The target was a bacterial ABM domain-containing protein.

Target sequence: MQISHDSGLCTVIVTVDGAPEHLAEAAEHASQGLRRFAGFPGFVAGATHRSADGARLVQYLQWRSEADHQACMADPSWAADPSSQRFMAQMQAGEIAVDVRVYTVAAQAEGE

Starting minibinder sequence: QIFSIFRKSKKGSKSRRKLREELRKYESQFKKALKILKKFEKNGAPPSAIRFIKQFLKQLLVLIKKIKKKIAKLQ

Backbone model:
């Protein structure tokens, strides 16, 4: 994954907290989501991260603009996906807690 | 299925039944998601979690509206 310092880029970070046994399914949903994001206009890059203790997933996404991100999230195909429906069921049961926030890149450095 | 020259009224009845089944499925999911939203609002869930559920509800409304439109065209 590459982090770009283009001031126009929209960064979206999704955090999913839960017991490790509940996060296995959420991780699969997130992986499928990455492949689908690539099919939408304006997607730049993304990665899903797992915490060392297994109790948190973090999905980092970059979009060319906030409008591109919003257009992707507005697409009804997400709600038609059984994986999304199971994800909502996990939220309802209290098995996972989801946070989604939007950012701009404030600073960046690259390694060799 | 999008044939240029004529309607498929008999095939439309089978297609309508499948669309009605989908409609019931999404209406059920909408009710479930709305229940989650109300619970989260009552319990003071973080704004980002509430926004996530509202986005899912919006996606469902689009699907429901599209399916109802398709069913109407088959009548």
């Amino acid at each position: 994954m590459q982090i770009s310092h283009d001031s126009g880029l929209c960064t979206v970070i999704v955090t999913v907290d839960g017991a490790p046994e509940h996060l296995a399914e959420a991780a699969e949903h997130a992986s499928q989501g990455l492949r689908r994001f690539a099919g939408f206009p304006g997607f730049v890059a993304g990665a899903t991260h797992r915490s060392a203790d297994g109790a948190r997933l973090v999905q980092y996404l970059q979009w060319r603009s906030e409008a591109d991100h919003q257009a992707c999230m507005a697409d009804p195909s997400w709600a038609a996906d059984p994986s999304s429906q199971r994800f909502m069921a996990q939220m309802q049961a209290g098995e996972i807690a989801v946070d989604v926030r939007v950012y701009t890149v404030a600073a960046q450095a690259e390694g060799e | 299925q999008i044939f240029s020259i004529f309607r498929k009224s008999k095939k439309g009845s089978k297609s309508r039944r499948k669309l009605r089944e989908e409609l019931r499925k999404y209406e059920s999911q909408f009710k479930k998601a709305l229940k989650i939203l109300k619970k989260f609002e009552k319990n003071g869930a973080p704004p980002s979690a509430i926004r996530f559920i509202k986005q899912f509800l919006k996606q469902l409304l689009v699907l429901i509206k599209k399916i109802k439109k398709k069913i109407a065209k088959l009548q």

All structures and effects on binding described here were predicted by computer, and none was measured.

The first design, A33M+F56S, was expected to hurt binding severely compared with the starting binder, the initial baseline. A33, in the binder's first helix, had made no steady contact, while F56, in its second helix, had rested against the target's A79 and M88. The variant could not be placed reliably on the target. Replacing an aromatic ring with a small polar group probably removed useful hydrophobic contact, although the methionine may have contributed.

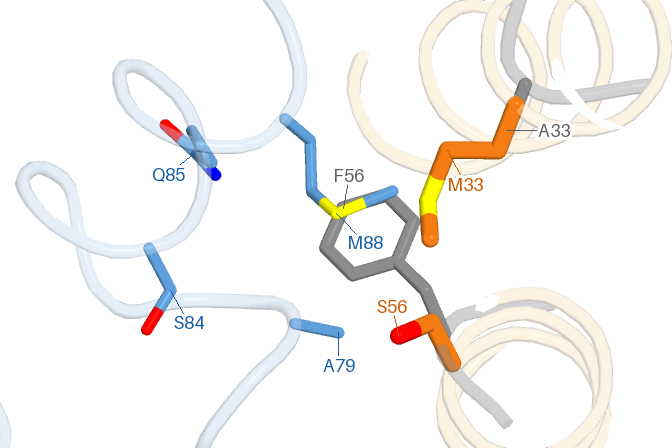
F56S+A33M near target A79, S84, Q85 and M88, with old side chains in gray, new ones in orange and target residues in blue. In every panel, a dashed line is a polar contact in that particular model; only those that persist from model to model count as bonds in the text.

K25L+L63W was also expected to hurt badly. Binder K25, in the first helix, had no regular partner, but L63, in the second, had lain across target P76, A79 and A80. No dependable complex emerged. Tryptophan may have been too bulky for that patch of small side chains, but the pair left the cause open.

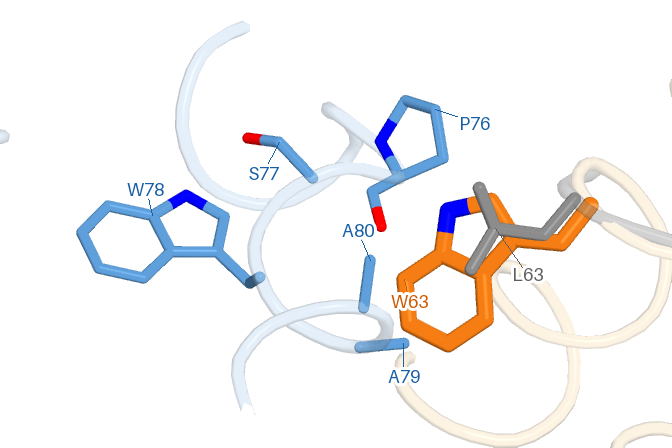
L63W beside target P76 through A80, with the variant overlaid on the earlier pose.

For F56S+L63K, the expectation was again a large loss. Both binder positions had covered target A79, with F56 extending to M88 and L63 to P76 and A80, and without them the binding position became uncertain. A hydroxyl and a charged amine were plausibly poor substitutes on this nonpolar surface.

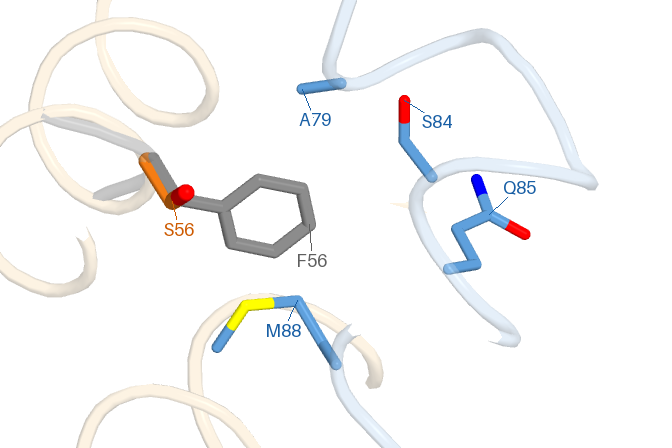
F56S near target A79 and M88, with the variant superimposed on the earlier pose.

I2L was expected to make little difference. Neither side chain, in a loop at the binder's N-terminus, touched the target steadily. Elsewhere, binder Q29 gained a hydrogen bond to target Q85 and binder I36 lost contact with target M88, with no clear net effect. The starting binder remained the baseline.

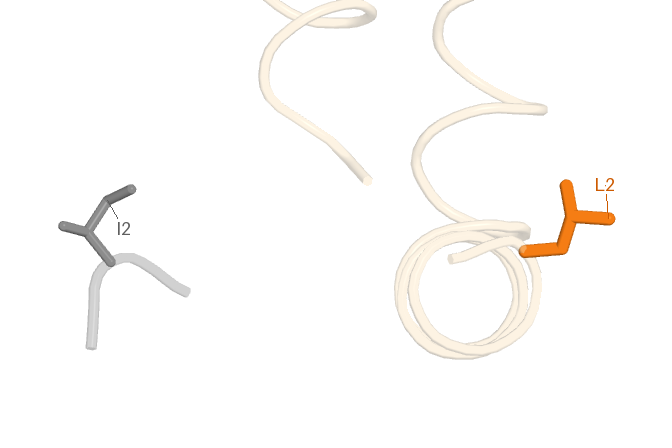
I2L, with the old binder overlaid on the new pose and no target residue close enough to show.

I36L was expected to help, and it became the baseline. In the binder's first helix, isoleucine had touched target M88 and Q92, whereas leucine met M91 and Q92. Binder Q59 also reached target W78, while binder F40 and I53 lost their respective contacts with target M91 and M88. Leucine branches one carbon farther from the backbone than isoleucine and generally suits helices better, so either fit or helix stability could have explained the gain.

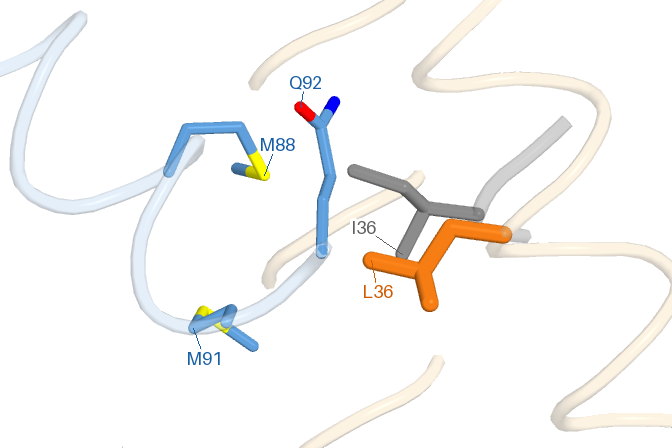
I36L beside target M88, M91 and Q92.

L36W+Q59W was expected to hurt and was set aside. Binder W36 added target M88 to leucine's partners. In the second helix, W59 kept glutamine's hydrogen bond to the target's M73 backbone and its contacts with P76 and W78, while spreading onto M73 and A79. However, binder Y26, Q29 and Q55 lost their side-chain packing against target A80, Q85 and M73, respectively. One or both large rings may have gained local contact at the expense of the fit nearby.

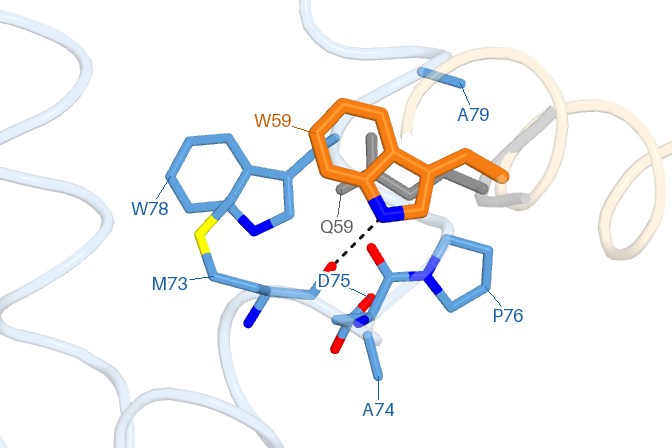
Q59W beside target M73, P76, W78 and A79.

L63A was expected to do substantial harm. Binder L63 had covered target P76, A79 and A80, and with alanine there the prediction gave no trustworthy arrangement. This single mutation showed that position 63 mattered in its own right, presumably because a methyl group could not reach across the patch.

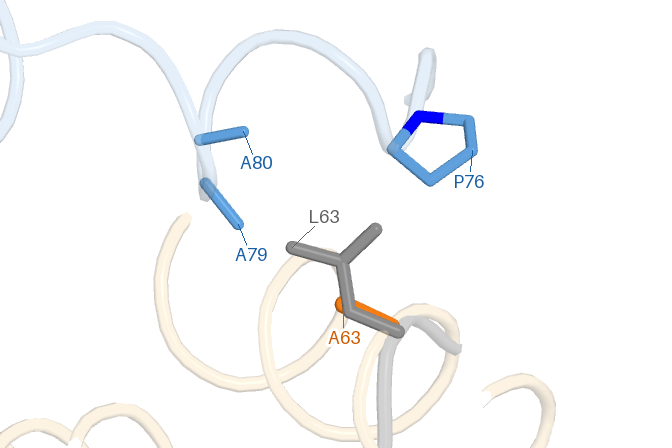
L63A opposite target P76, A79 and A80.

With L63I, binding was expected to stay about the same. Isoleucine preserved the contacts with target P76, A79 and A80, although binder Q59 no longer touched target W78. The patch apparently accepted a different branching pattern when size and hydrophobicity were conserved. The baseline kept its leucine.

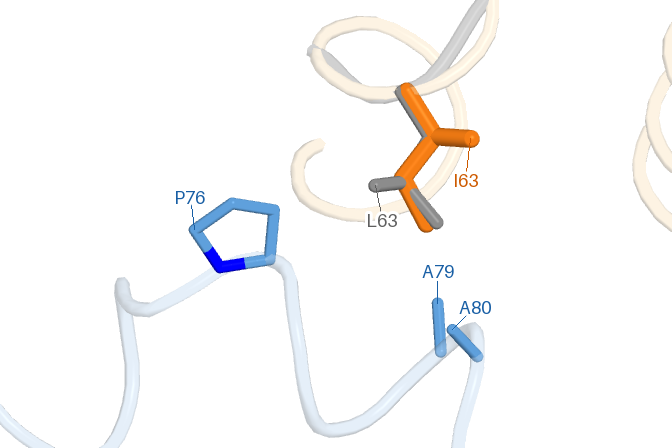
L63I opposite target P76, A79 and A80.

Q59A was expected to hurt considerably. Binder Q59 had hydrogen-bonded to the target's M73 backbone and touched P76 and W78, but alanine retained only P76. Binder Q55 lost its own bond to the M73 backbone too. New contacts from binder F40 to target M91 and binder F52 to target M73 did not compensate, nor did a hydrogen bond from binder S48 to the target's V100 backbone. The long polar side chain seemed to anchor this part of the helix.

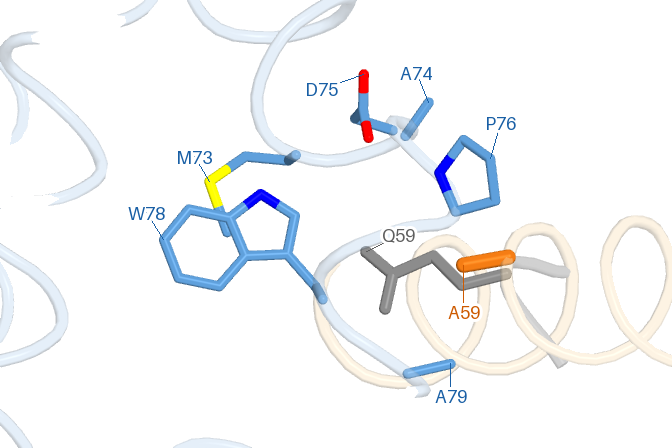
Q59A near target M73, P76 and W78.

Q59E, too, was expected to hurt greatly. In place of binder Q59's bond to target M73 and its contacts with P76 and W78, there was no reliably predicted interface. Glutamate has nearly glutamine's shape, but its charged carboxylate cannot donate a hydrogen bond to a backbone carbonyl, and it may also have been repelled by target D75. The alanine and glutamate results together suggested a need for both reach and a donor, features tryptophan had retained.

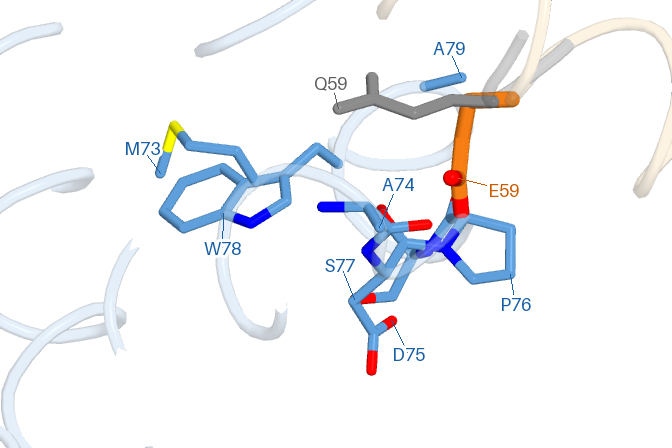
Q59E near target M73, D75, P76 and W78, with the variant overlaid on the earlier pose.

L63Y was expected to weaken binding sharply. Where binder L63 had fitted against target P76, A79 and A80, tyrosine left the placement of the binder unresolved. With alanine failing and isoleucine tolerated, the likely requirement was a medium-sized aliphatic side chain. That reading also agreed with the paired designs containing tryptophan or lysine here.

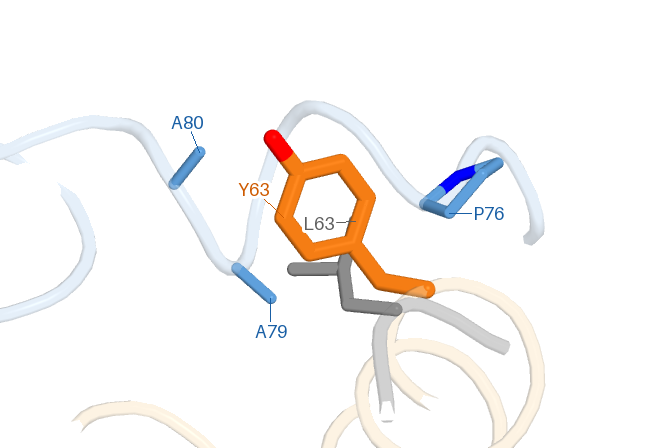
L63Y opposite target P76, A79 and A80.

Q29L was expected to help, so it joined I36L in the baseline. Both side chains, in the binder's first helix, lay against target Q85, and binder Q59 lost its contact with target W78. These contacts did not explain the improvement. Leucine may simply have suited the methylene groups of Q85 better, or steadied the binder's helix.

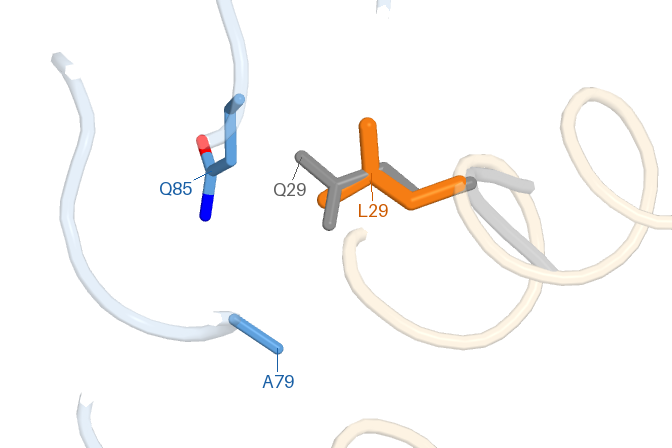
Q29L near target A79 and Q85.

A large setback was expected from S48K. Early in the binder's second helix, serine had touched and hydrogen-bonded to D99, on a target strand. Lysine instead lay against V100 and R101, and binder Q59 lost a hydrogen bond that the current baseline made to the target's A79 backbone. Although a salt bridge to D99 might have seemed likely, none appeared. The longer side chain may have crowded the strand or placed its positive charge too near R101.

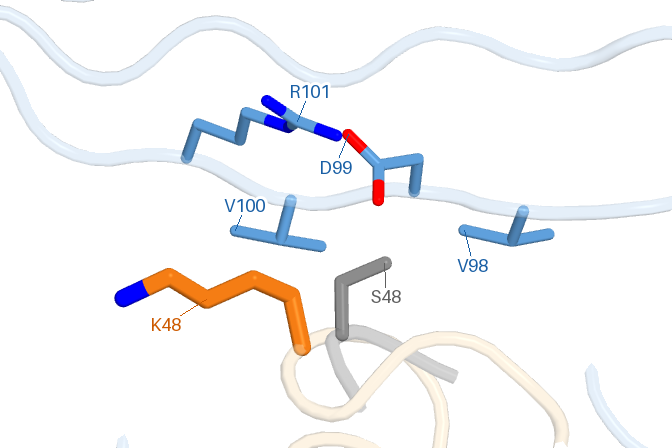
S48K beside target D99, V100 and R101.

K66W was expected to be roughly neutral and was not retained. Binder K66, farther along the second helix, had only grazed target P76, and tryptophan made no lasting contact. Extra hydrophobic area at this edge apparently had nothing to cover.

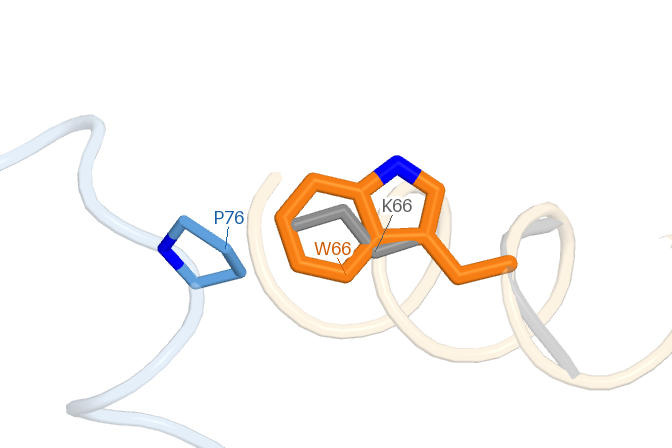
K66W near target P76.

F56Y was likewise expected to leave binding largely unchanged. In the current baseline, binder F56 touched target A79, Q85 and M88, and tyrosine kept A79 and M88. The shared ring seemed to supply what mattered, and the hydroxyl offered no evident advantage. Phenylalanine stayed.

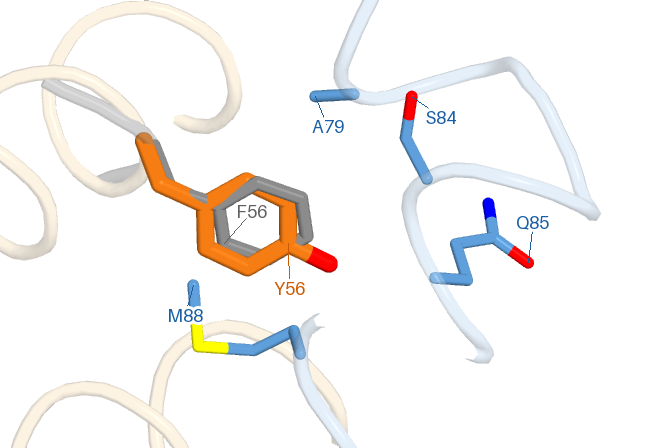
F56Y among target A79, Q85 and M88.

Y26L+F52A was expected to hurt a great deal. In the binder's first helix, L26 gave up tyrosine's contact with target A80. In the second, F52 had nestled against target F87, M88 and M91, whereas alanine only brushed M88. Binder S48 gained contact with target V100, but binder Q59 lost its bond to the target's A79 backbone. Withdrawing a ring from that hydrophobic cluster was a plausible cause, though neither mutation was tested alone.

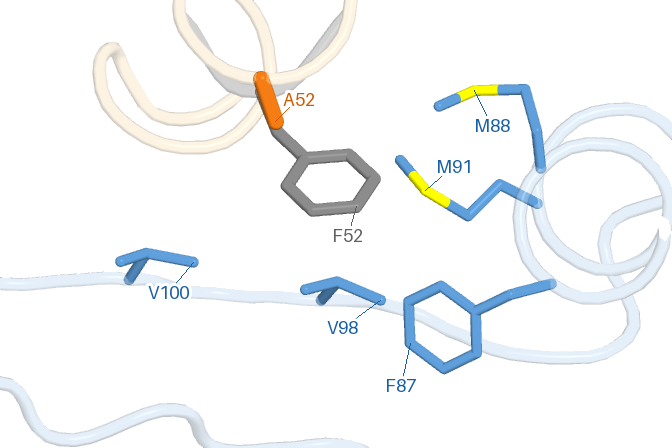
F52A facing target F87, M88 and M91.

F56I was expected to be very damaging. Of phenylalanine's target partners, A79, Q85 and M88, isoleucine kept only a faint contact with M88. Binder F52 lost M88 as well, while it and binder S48 picked up target V100. Hydrophobicity alone was evidently insufficient at position 56. An aromatic ring's reach and flat shape would account for tyrosine being tolerated while isoleucine and the serine-containing designs fared poorly.

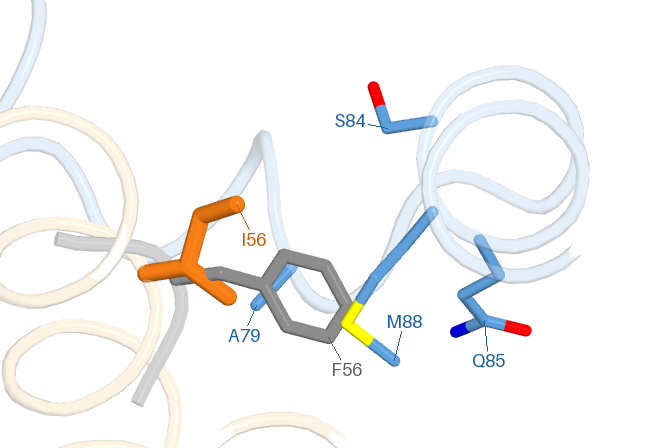
F56I among target A79, Q85 and M88.

P46S+A49T was expected to help, and both mutations entered the baseline. P46, in the loop before the binder's second helix, had made no steady contact, and A49, within that helix, had only skimmed target V98. S46 and T49 each hydrogen-bonded to the backbone of target V100, and binder S48 and F52 came to rest against that valine. Binder Q55 exchanged its bond to the target's M73 backbone for one to Q70. Binder S48 lost its bond to target D99, so that bond was dispensable in this setting. Small hydroxyl-bearing side chains probably suited the strand's exposed backbone, but neither mutation could be credited separately.

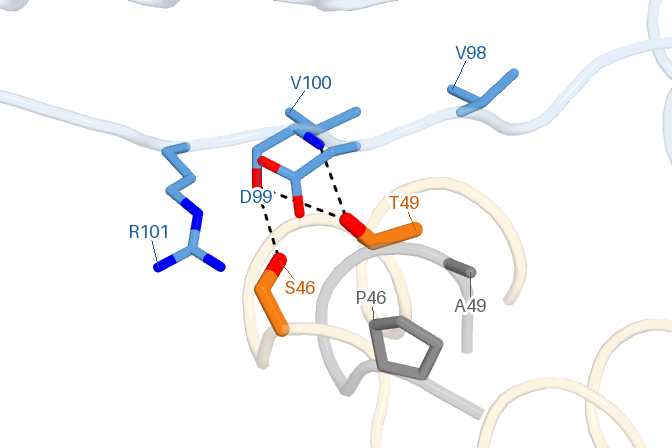
P46S+A49T beside target V98, D99, V100 and R101.

The best design overall was therefore Q29L+I36L+P46S+A49T. It was expected to bind far better than the starting binder, and its interface was predicted with confidence.

Final sequence: QIFSIFRKSKKGSKSRRKLREELRKYESLFKKALKLLKKFEKNGASPSTIRFIKQFLKQLLVLIKKIKKKIAKLQ

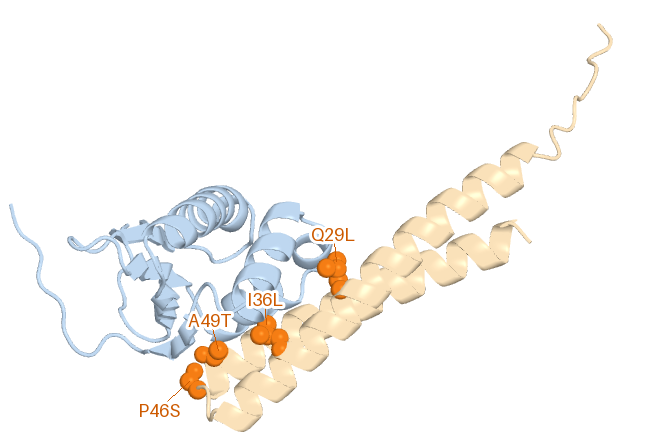
The final complex, with the target in pale blue, the binder in pale orange and the side chains that differ from the start as orange spheres.

The predictions favored a binder whose second helix carried most of the interface, with side chains closely matched to the target's surface. Binder position 56 called for an aromatic ring, phenylalanine or tyrosine, over target A79 and M88, and position 63 for leucine or isoleucine over target P76, A79 and A80. Glutamine was preferred at binder position 59, where it finally bonded to the backbones of target M73 and A79. Binder F52 against target F87, M88 and M91, and binder Y26 against target A80, also appeared worth keeping, although they were only tested together.

Around this core, the predictions favored leucines at binder positions 29 and 36, facing target Q85 and the M91 and Q92 pair, respectively. They also favored the combination of binder S46 and T49 at the backbone of target V100, with serine retained at 48. The choices to avoid in the binder were alanine or tyrosine at 63, isoleucine at 56, alanine or glutamate at 59, lysine at 48, and tryptophans at 36 and 59 together. Serine at 56 and tryptophan or lysine at 63 were also suspect, on the weaker evidence of paired mutations.